# Side-chain recognition between a minibinder and an isomerase

A surface that mixes charged groups, hydrophobic side chains and glycine-rich loops poses a problem of compensation: a binder must cover the nonpolar patches while replacing the hydrogen bonds that polar groups lose when water leaves. Here that surface belongs to 1-(5-phosphoribosyl)-5-[(5-phosphoribosylamino)methylideneamino] imidazole-4-carboxamide isomerase, an enzyme of histidine biosynthesis. A 94-residue minibinder meets it mainly through helix 4 and the preceding loop.

Target sequence: MTTSAQSVLELLPAVDIVDGQAVRLLQGEAGSETSYGTPLEAALNWQNDGAEWVHMVDLDAAFGRGNNAALISDVVSQLNVKVELSGGLRDDESLERALELGVARVNLGTAALENPEWTRKAIDRFGDKIAVGLDVRGTTLAGRGWTKEGGDLWEVLARLEDAGCARYVVTDVTKDGTLQGPNVELLRQMVEKTGKPVVASGGISSLEDLRVLRELVPLGVEGAIVGKALYAGAFTLPEALDVAGRR

Starting binder sequence: MKETYEQLKELAEQFKEETGESEENYQKLIDLIENAESDEEAVKKSGADLSGLTVDQIILGFFHDLNKAKEAKDFEAFKKVLKLFLSFLKIAEQ

Computed backbone of the complex, before any changes:
């Protein structure tokens, strides 16, 4: 084993949940979501492929159609890997419910931008179980619905740093869904401004993208959420884990 | 995004075929798709919290709502969701 193998980019394969199913948008079928079975089946497949994390998104909660909390609780109880949960986490009730499910981490979005005092209290209470998602367009944060009301990225980051935020999930909204690769320059700027872990999201399309992100691990880019590239078959999770420094 | 617009046209056709909707209402849906404009206020009023989601996740969520309106044979609901989805697509393209 070489000493250079100490840099590891943590990979979080995504599981998107709608109506109790693990779903993806499949190319070629008009308006069709493709079910990949139950969320448990999808998460176990990623676990069996060697993932140590699964990034779960409750799309029903995000769209205001209820939630999948009972299902997620059941899934988490049957996994040996850590779960990060996103979607619909906007108040004490939803946050406490999510953390009671046994997830290792939750990802806050609009609440961090719209309710800074609540967000600070959530960070105070739960520490490194809180990650804040930053949807970036240029130097501006996208707000609800990716509109331009999110504010200045660097002012919001400074506020979150003052609140003691432990981790950020960073998405360049202009690259998301494009398979054009991650915004490496944005990620570099983020890790220079914060001493906290940064997780990359969006744009990952190839094993080379993962190699590039892995080079940023010593600077503070601790991991990457991977969805579309895995489900479209651009690479397998075992191939990605190998490139990311996991054997 | 071009494939998403084509998928929306196909879904509008499915709506007509499955619900028996008029050719005139079908053409209204096609006109909306072809002349889509952003409406940031409508997206904000929708109540959905799309922050922290990927483009694909948002698209998936909207297609789910369109399919629910189709299953309910509800043209006005389908049109309303379609307008909102088109606004999001235009915002995302900026």
């Amino acid at each position: 084993m070489t000493t250079s193998a100490q840099s590891v980019l943590e990979l979080l394969p995504a599981v998107d949940i709608v109506d109790g199913q693990a779903v993806r948008l499949l190319q070629g079928e008009a308006g069709s979501e493709t079910s990949y079975g139950t969320p448990l089946e999808a998460a176990l497949n990623w676990q069996n492929d060697g993932a140590e994390w699964v990034h779960m998104v409750d799309l029903d909660a995000a769209f205001g159609r209820g939630n999948n909390a009972a299902l997620i609780s059941d899934v988490v109880s049957q996994l040996n890997v850590k779960v990060e949960l996103s979607g619909g986490l906007r108040d004490d009730e939803s946050l406490e419910r999510a953390l009671e499910l046994g997830v290792a981490r939750v990802n806050l979005g609009t609440a961090a931008l719209e309710n800074p005092e609540w967000t600070r209290k959530a960070i105070d209470r739960f520490g490194d179980k809180i990650a804040v998602g930053l949807d970036v367009r240029g130097t501006t944060l996208a707000g609800r619905g990716w509109t331009k009301e999110g504010g200045d990225l660097w002012e919001v980051l400074a506020r979150l740093e003052d609140a003691g935020c432990a981790r950020y999930v960073v998405t360049d909204v202009t690259k998301d869904g494009t398979l054009q690769g991650p915004n490496v320059e944005l990620l570099r700027q983020m890790v220079e401004k914060t001493g906290k872990p940064v997780v990359a999201s969006g744009g990952i399309s190839s094993l080379e993208d993962l190699r590039v992100l892995r080079e940023l691990v010593p600077l503070g880019v601790e991991g990457a959420i991977v969805g579309k590239a895995l489900y479209a078959g651009a690479f397998t999770l075992p191939e990605a884990l190998d490139v990311a420094g996991r054997r | 995004m071009k494939e998403t617009y084509e998928q929306l046209k196909e879904l509008a056709e499915q709506f007509k075929e499955e619900t028996g909707e008029s050719e005139e209402n079908y053409q209204k849906l096609i006109d909306l798709i072809e002349n889509a404009e952003s409406d940031e206020e409508a997206v904000k009023k929708s109540g959905a919290d799309l922050s922290g989601l990927t483009v694909d996740q948002i698209i998936l969520g909207f297609f789910h709502d369109l399919n629910k309106a189709k299953e309910a044979k509800d043209f006005e609901a389908f049109k309303k969701v379609l307008k909102l989805f088109l606004s999001f697509l235009k915002i995302a393209e900026q």

All structures and changes in binding are computational predictions, unconfirmed by measurement. Mutations always refer to the binder, and each candidate is compared with the working design, the best one up to that point.

1. The K44Y candidate is built from the starting design and is predicted to bind neither more strongly nor more weakly. Binder Lys44, in helix 3, touches target Thr147 and forms a salt bridge with target Glu149. Tyrosine gives up the charge pair and the threonine contact but lies against the target's Arg144 and Glu149. The salt bridge may be worth little, or the ring contact may compensate for it. Lysine stays.

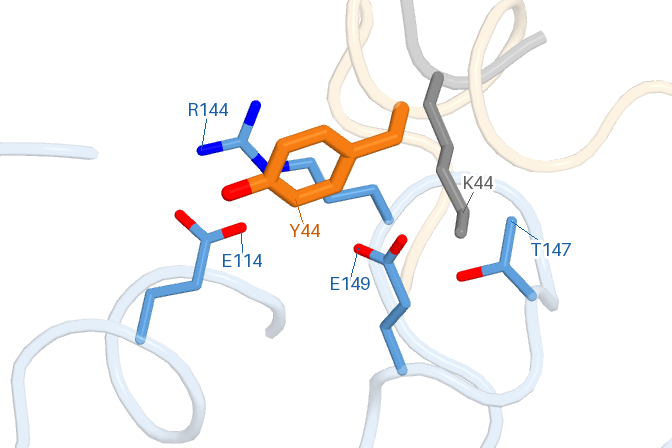
K44Y is shown with the old side chain in gray, the new one in orange, and target Glu114, Arg144, Thr147 and Glu149 in blue. Throughout, dashed lines are the polar contacts of just the one model drawn; the text counts only contacts that most of the models share.

2. For H64Y, the computed affinity is similar to that of the working design. Binder His64, in helix 4, sits against target Val18 and Arg65 and hydrogen-bonds to target Glu33. Tyrosine keeps the first two neighbors and bonds to target Asp19 instead. Either polar ring can apparently find a carboxylate here, and the mutation is not retained.

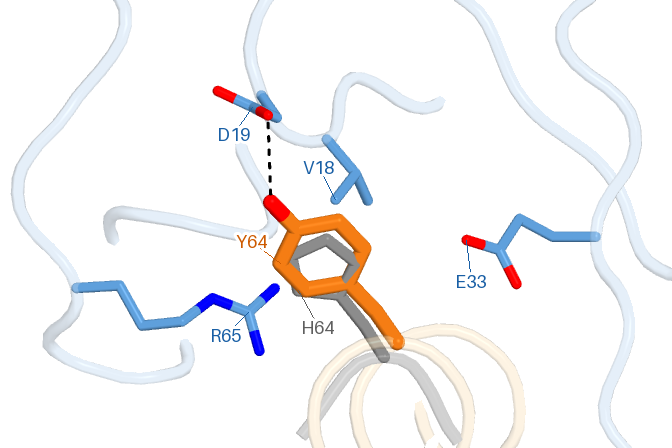
H64Y is shown with target Val18, Asp19, Glu33 and Arg65.

3. The binder bearing E10L+N67V is predicted to perform like the working design. In helix 1, Leu10 rests on target Ala30 as the glutamate does. In helix 4, Val67 cannot reproduce the hydrogen bond from binder Asn67 to the backbone of target Gly31, and only grazes that residue. Neither polar side chain seems essential, but the pair is left behind.

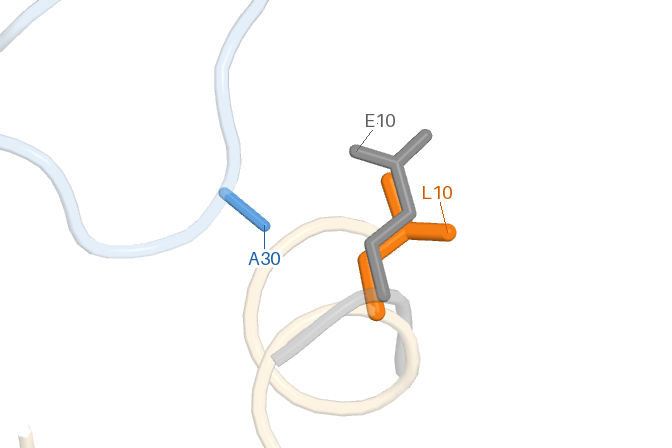
E10L is shown beside target Ala30.

4. With G52N, the modelled hold on the target tightens. Binder Gly52, in the loop, offers only a backbone hydrogen bond to target Asp135. Asparagine preserves it, fits against target Gly133, and adds side-chain bonds to Asp135 and to the target backbone at Gly109 and Gly133. Binder Ile91 also comes into contact with target Trp146. An amide both donates and accepts hydrogen bonds, which probably lets it satisfy polar groups that glycine cannot reach. This candidate becomes the working design.

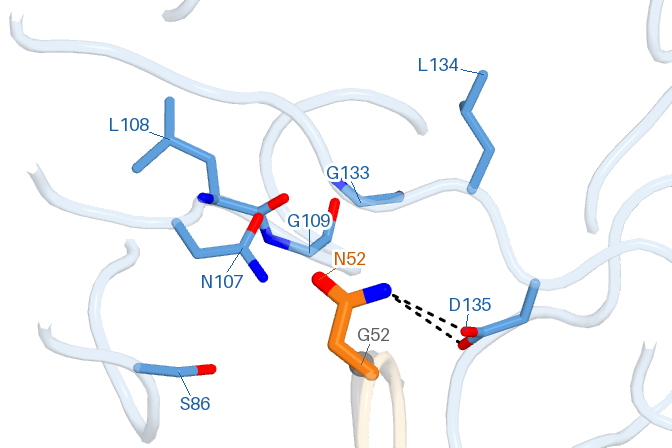
G52N is shown among target residues including Gly109, Gly133 and Asp135.

5. One would expect I58M+L60E to bind more weakly than the working design. Both positions lie in helix 4, where Met58 keeps the isoleucine's contact with target Trp146. Binder Leu60 covers the target strand from Val23 to Leu25. Glutamate loses Val23 and, despite gaining a salt bridge to Arg24 and a bond to the Leu25 backbone, brings its negative charge close to target Asp16. Nearby, binder Gly61 loses its backbone bond to target Arg65. Repulsion and the cost of burying a carboxylate are plausible causes, although the methionine may contribute. Both mutations are dropped.

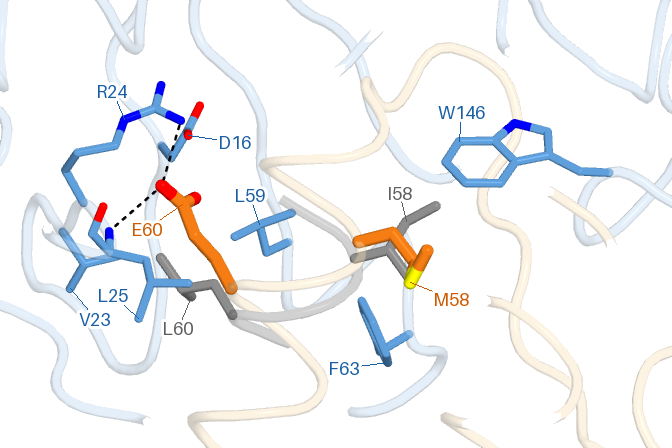
I58M+L60E is shown with target residues including Asp16, Val23, Arg24, Leu25 and Trp146.

6. The predicted effect of S51K+I58V is to reduce binding. The hydroxyl of binder Ser51, in the loop, bonds to both the backbone and the side chain of target Thr110. Lysine forfeits these bonds, extends along the target's Gly143 to Gly145 and pairs with target Glu114. The smaller Val58 still touches target Trp146, but helix 3 loses contact with target Gly145 and Thr147. The long lysine may disturb the seating of the binder, though its effect cannot be separated from the valine's. The working design stands.

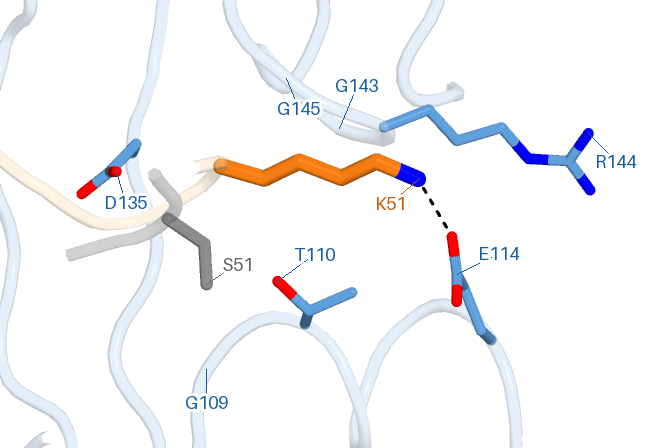
S51K is shown with target residues including Thr110, Glu114, Arg144 and Gly145.

7. Built from the working design, the L53V candidate is predicted to be the weaker binder. Either residue at this loop position touches target Leu59, so the direct contact does not explain the result. Elsewhere, binder Asn52 gains a backbone bond to target Ser86, while binder Gly61 and Ile91 lose their interactions with target Arg65 and Trp146, respectively. A shorter, β-branched side chain may shift the loop and its neighbors. Leucine is kept.

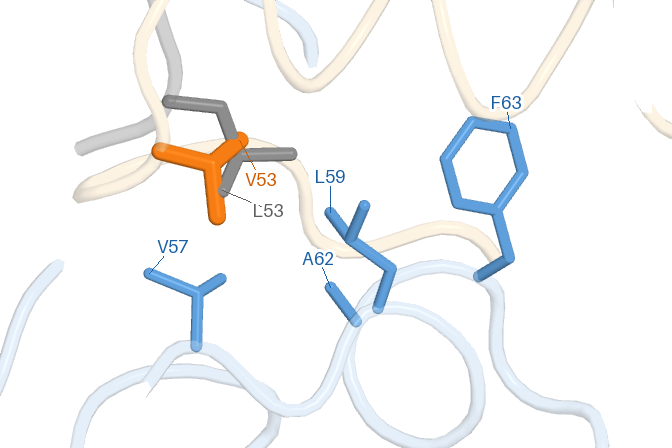
L53V is shown with target Val57, Leu59, Ala62 and Phe63.

8. For N52Y, the computed affinity is lower than that of the working design. Tyrosine keeps the backbone bond to target Asp135, lies against target Ser86, Gly87 and Gly109, and bonds to the target backbone at Gly87 and Gly88. It loses the amide's bonds to target Gly109, Gly133 and Asp135. The new partners apparently do not repay that loss or the cost of housing a ring, and asparagine remains.

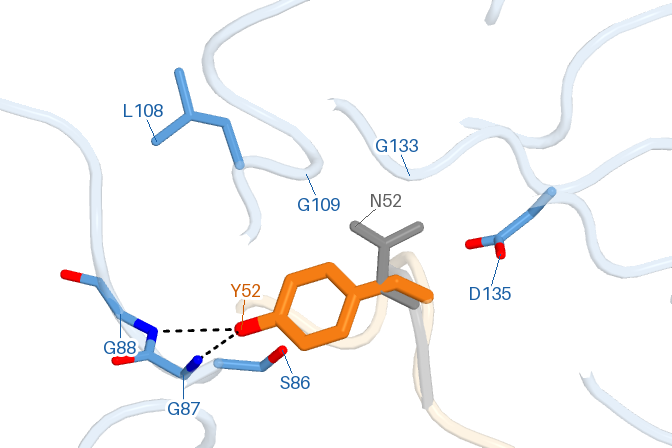
N52Y is shown with target residues including Ser86, Gly87, Gly88 and Asp135.

9. The binder bearing L50T is expected to perform like the working design. Binder Leu50, in the loop, spans target Phe63 and Gly145. Threonine lets go of the aromatic ring but hydrogen-bonds to the Gly145 backbone, and binder Phe88 also reaches that glycine. This looks like an even trade of nonpolar for polar contact, and it is not carried forward.

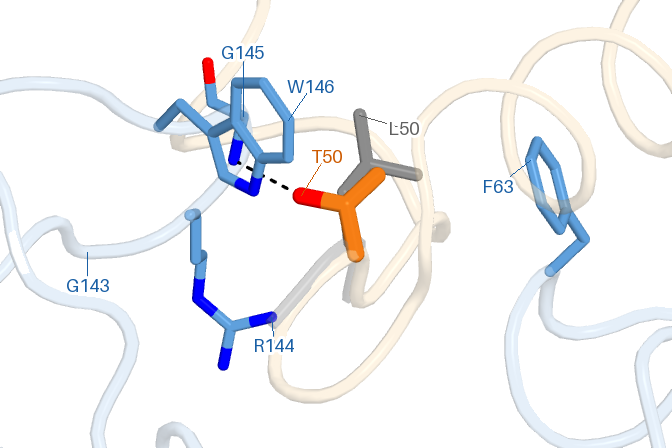
L50T is shown with target Phe63 and the target segment from Gly143 to Trp146.

10. With S51K+I58W, the predicted hold on the target loosens. Binder Lys51 again lacks the serine's bonds to target Thr110, and this time it forms no salt bridge. Binder Trp58 maintains contact with target Trp146, while binder Val43 and Leu50 part from target Gly145. Similar results with a small and a large residue at position 58 cast suspicion on the shared lysine, without proving it responsible. Neither mutation is adopted.

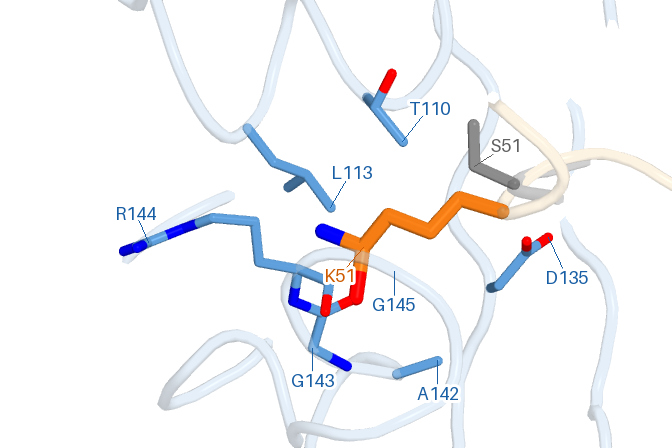
S51K is shown with target residues including Thr110, Leu113, Arg144 and Gly145.

11. One would expect E40R+H64L to bind less tightly than the working design. In helix 3, Glu40 rests on target Thr147, whereas arginine merely brushes that loop. Binder His64, which in the working design bonds to target Asp19 and Glu33 and touches target Val18 and Arg65, gives way to a leucine that retains only Val18. Since tyrosine is tolerated there, the loss of a polar ring is a reasonable explanation, but the arginine may share the cost. The pair is discarded.

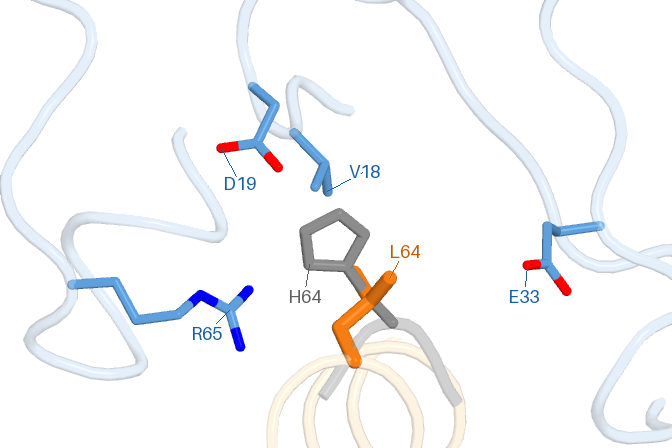
H64L is shown with target Val18, Asp19, Glu33 and Arg65.

12. The modelled effect of L53M+D65E is to weaken binding. Binder Met53 keeps the contact with target Leu59 and adds target Ala62, while Glu65 in helix 4 preserves the aspartate's salt bridge to target Arg65. These contacts offer no clear explanation. The backbone bond from binder Gly61 to that arginine disappears, however, so the longer side chains may alter the local spacing. Both original residues stay.

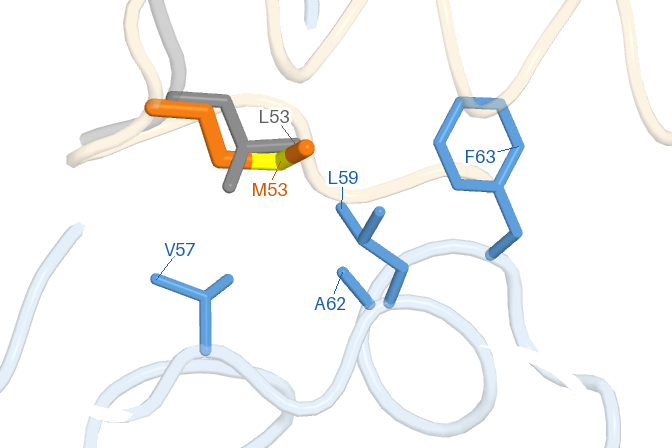
L53M is shown with target Val57, Leu59, Ala62 and Phe63.

13. The N52S+Q94T candidate, made from the working design, is predicted to be the weaker of the two. Binder Ser52 makes only glancing contact with target Ser86, Gly109 and Asp135, and the asparagine's hydrogen bonds are gone. At the binder's C-terminus, Thr94 gains a backbone bond to target Arg137, which glutamine scarcely reaches. Serine is probably too short to bridge the polar groups, although the mutations are not tested separately. Neither is kept.

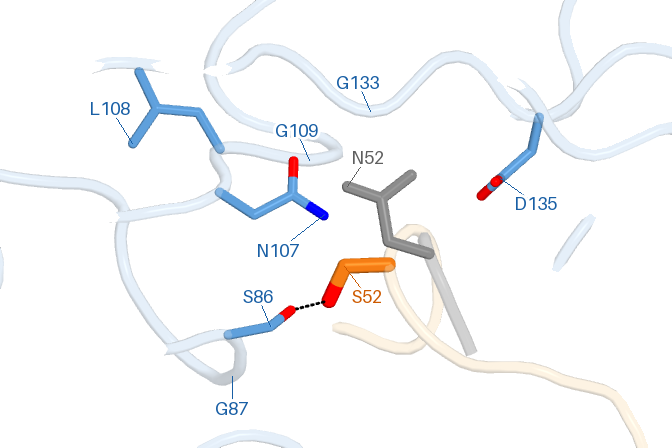
N52S is shown with target residues including Ser86, Gly109, Gly133 and Asp135.

14. For V55L+F63L, the computed affinity is higher than that of the working design. Both mutations lie in helix 4. Binder Leu55 keeps the backbone bond to target Asp176 but, in this model, lacks the valine's close packing against that residue and target Trp146. Binder Leu63 stays on target Gly31 and gives up the phenylalanine's contact with target Leu25. Binder His64 gains a backbone bond to target Glu33. The helix may settle more comfortably, but the contacts explain the gain poorly and neither leucine can be credited alone. Both enter the working design.

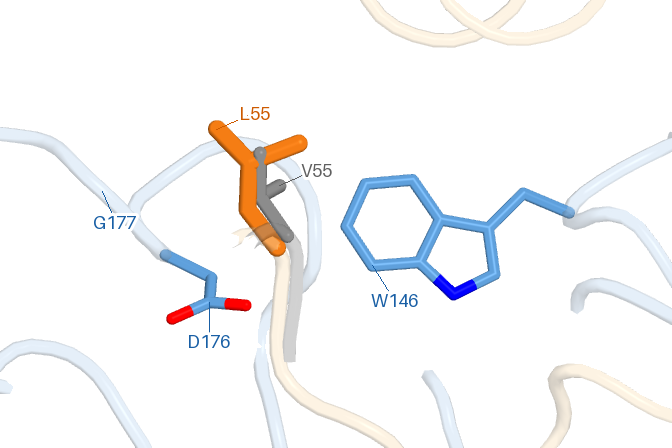
V55L is shown with target Trp146, Asp176 and Gly177.

15. The binder bearing I59A+F62W is predicted to outperform the working design. In helix 4, Ala59 still touches target Leu25, and Trp62 takes over the phenylalanine's contact with target Phe63. In the loop, binder Leu50 gains a backbone bond to target Trp146, and binder Asn52 exchanges a bond to the backbone of target Leu108 for one to Gly133. A salt bridge from binder Lys68 to target Asp19 is lost. Less bulk at one position and a broader ring at the other may improve the fit, though their shares are unknown. Both mutations are kept.

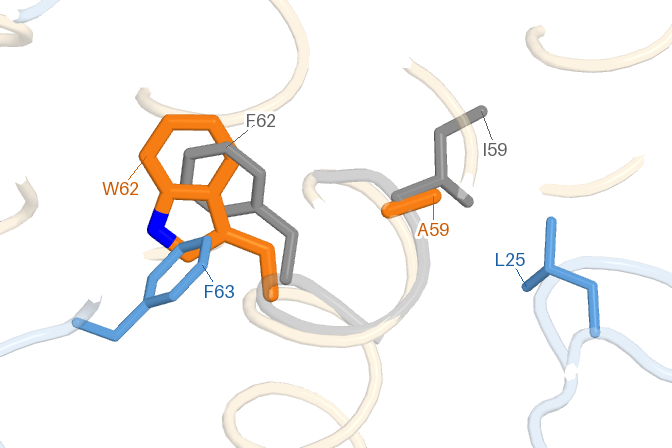
I59A+F62W is shown with target Leu25 and Phe63.

The best design overall carries G52N+V55L+I59A+F62W+F63L. It is predicted to bind far better than the starting design, and its interface is modelled with confidence.

Final binder sequence: MKETYEQLKELAEQFKEETGESEENYQKLIDLIENAESDEEAVKKSGADLSNLTLDQIALGWLHDLNKAKEAKDFEAFKKVLKLFLSFLKIAEQ

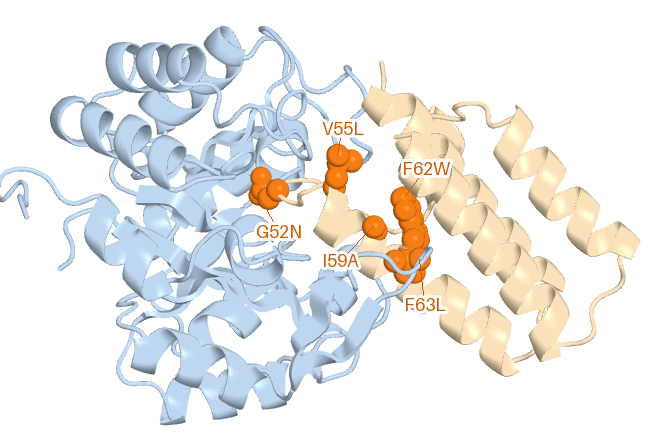
The final complex is shown with the target in pale blue, the binder in pale orange, and the side chains that differ from the start as orange spheres.

Against this target, the predictions favor a binder loop with compact hydrogen-bonding side chains. Asparagine at position 52, facing target Gly133 and Asp135, has the clearest support. Beside it, Ser51 bonds to target Thr110 and Leu53 covers target Leu59, while position 50 accepts leucine or threonine.

Along helix 4, the models favor leucines at 55 and 63 as a pair, and a small residue at 59 together with a large aromatic at 62. Position 60 appears suited to a nonpolar side chain and position 64 to a polar ring. Binder Asp56, Gln57 and Asp65 supply polar partners for target Lys228, Asp16 and Arg65, and hydrophobic residues of helices 4 and 5, including Leu55 in the final model, gather around target Trp146, although no candidate isolates these contributions.

The changes to avoid, by prediction, are tyrosine at 52 and valine at 53. Evidence from paired mutations also argues against lysine at 51, serine at 52, methionine at 53, leucine at 64 and a carboxylate at 60, close to target Asp16. A new salt bridge is no assurance of better predicted binding when it comes at the expense of close packing or well-placed hydrogen bonds.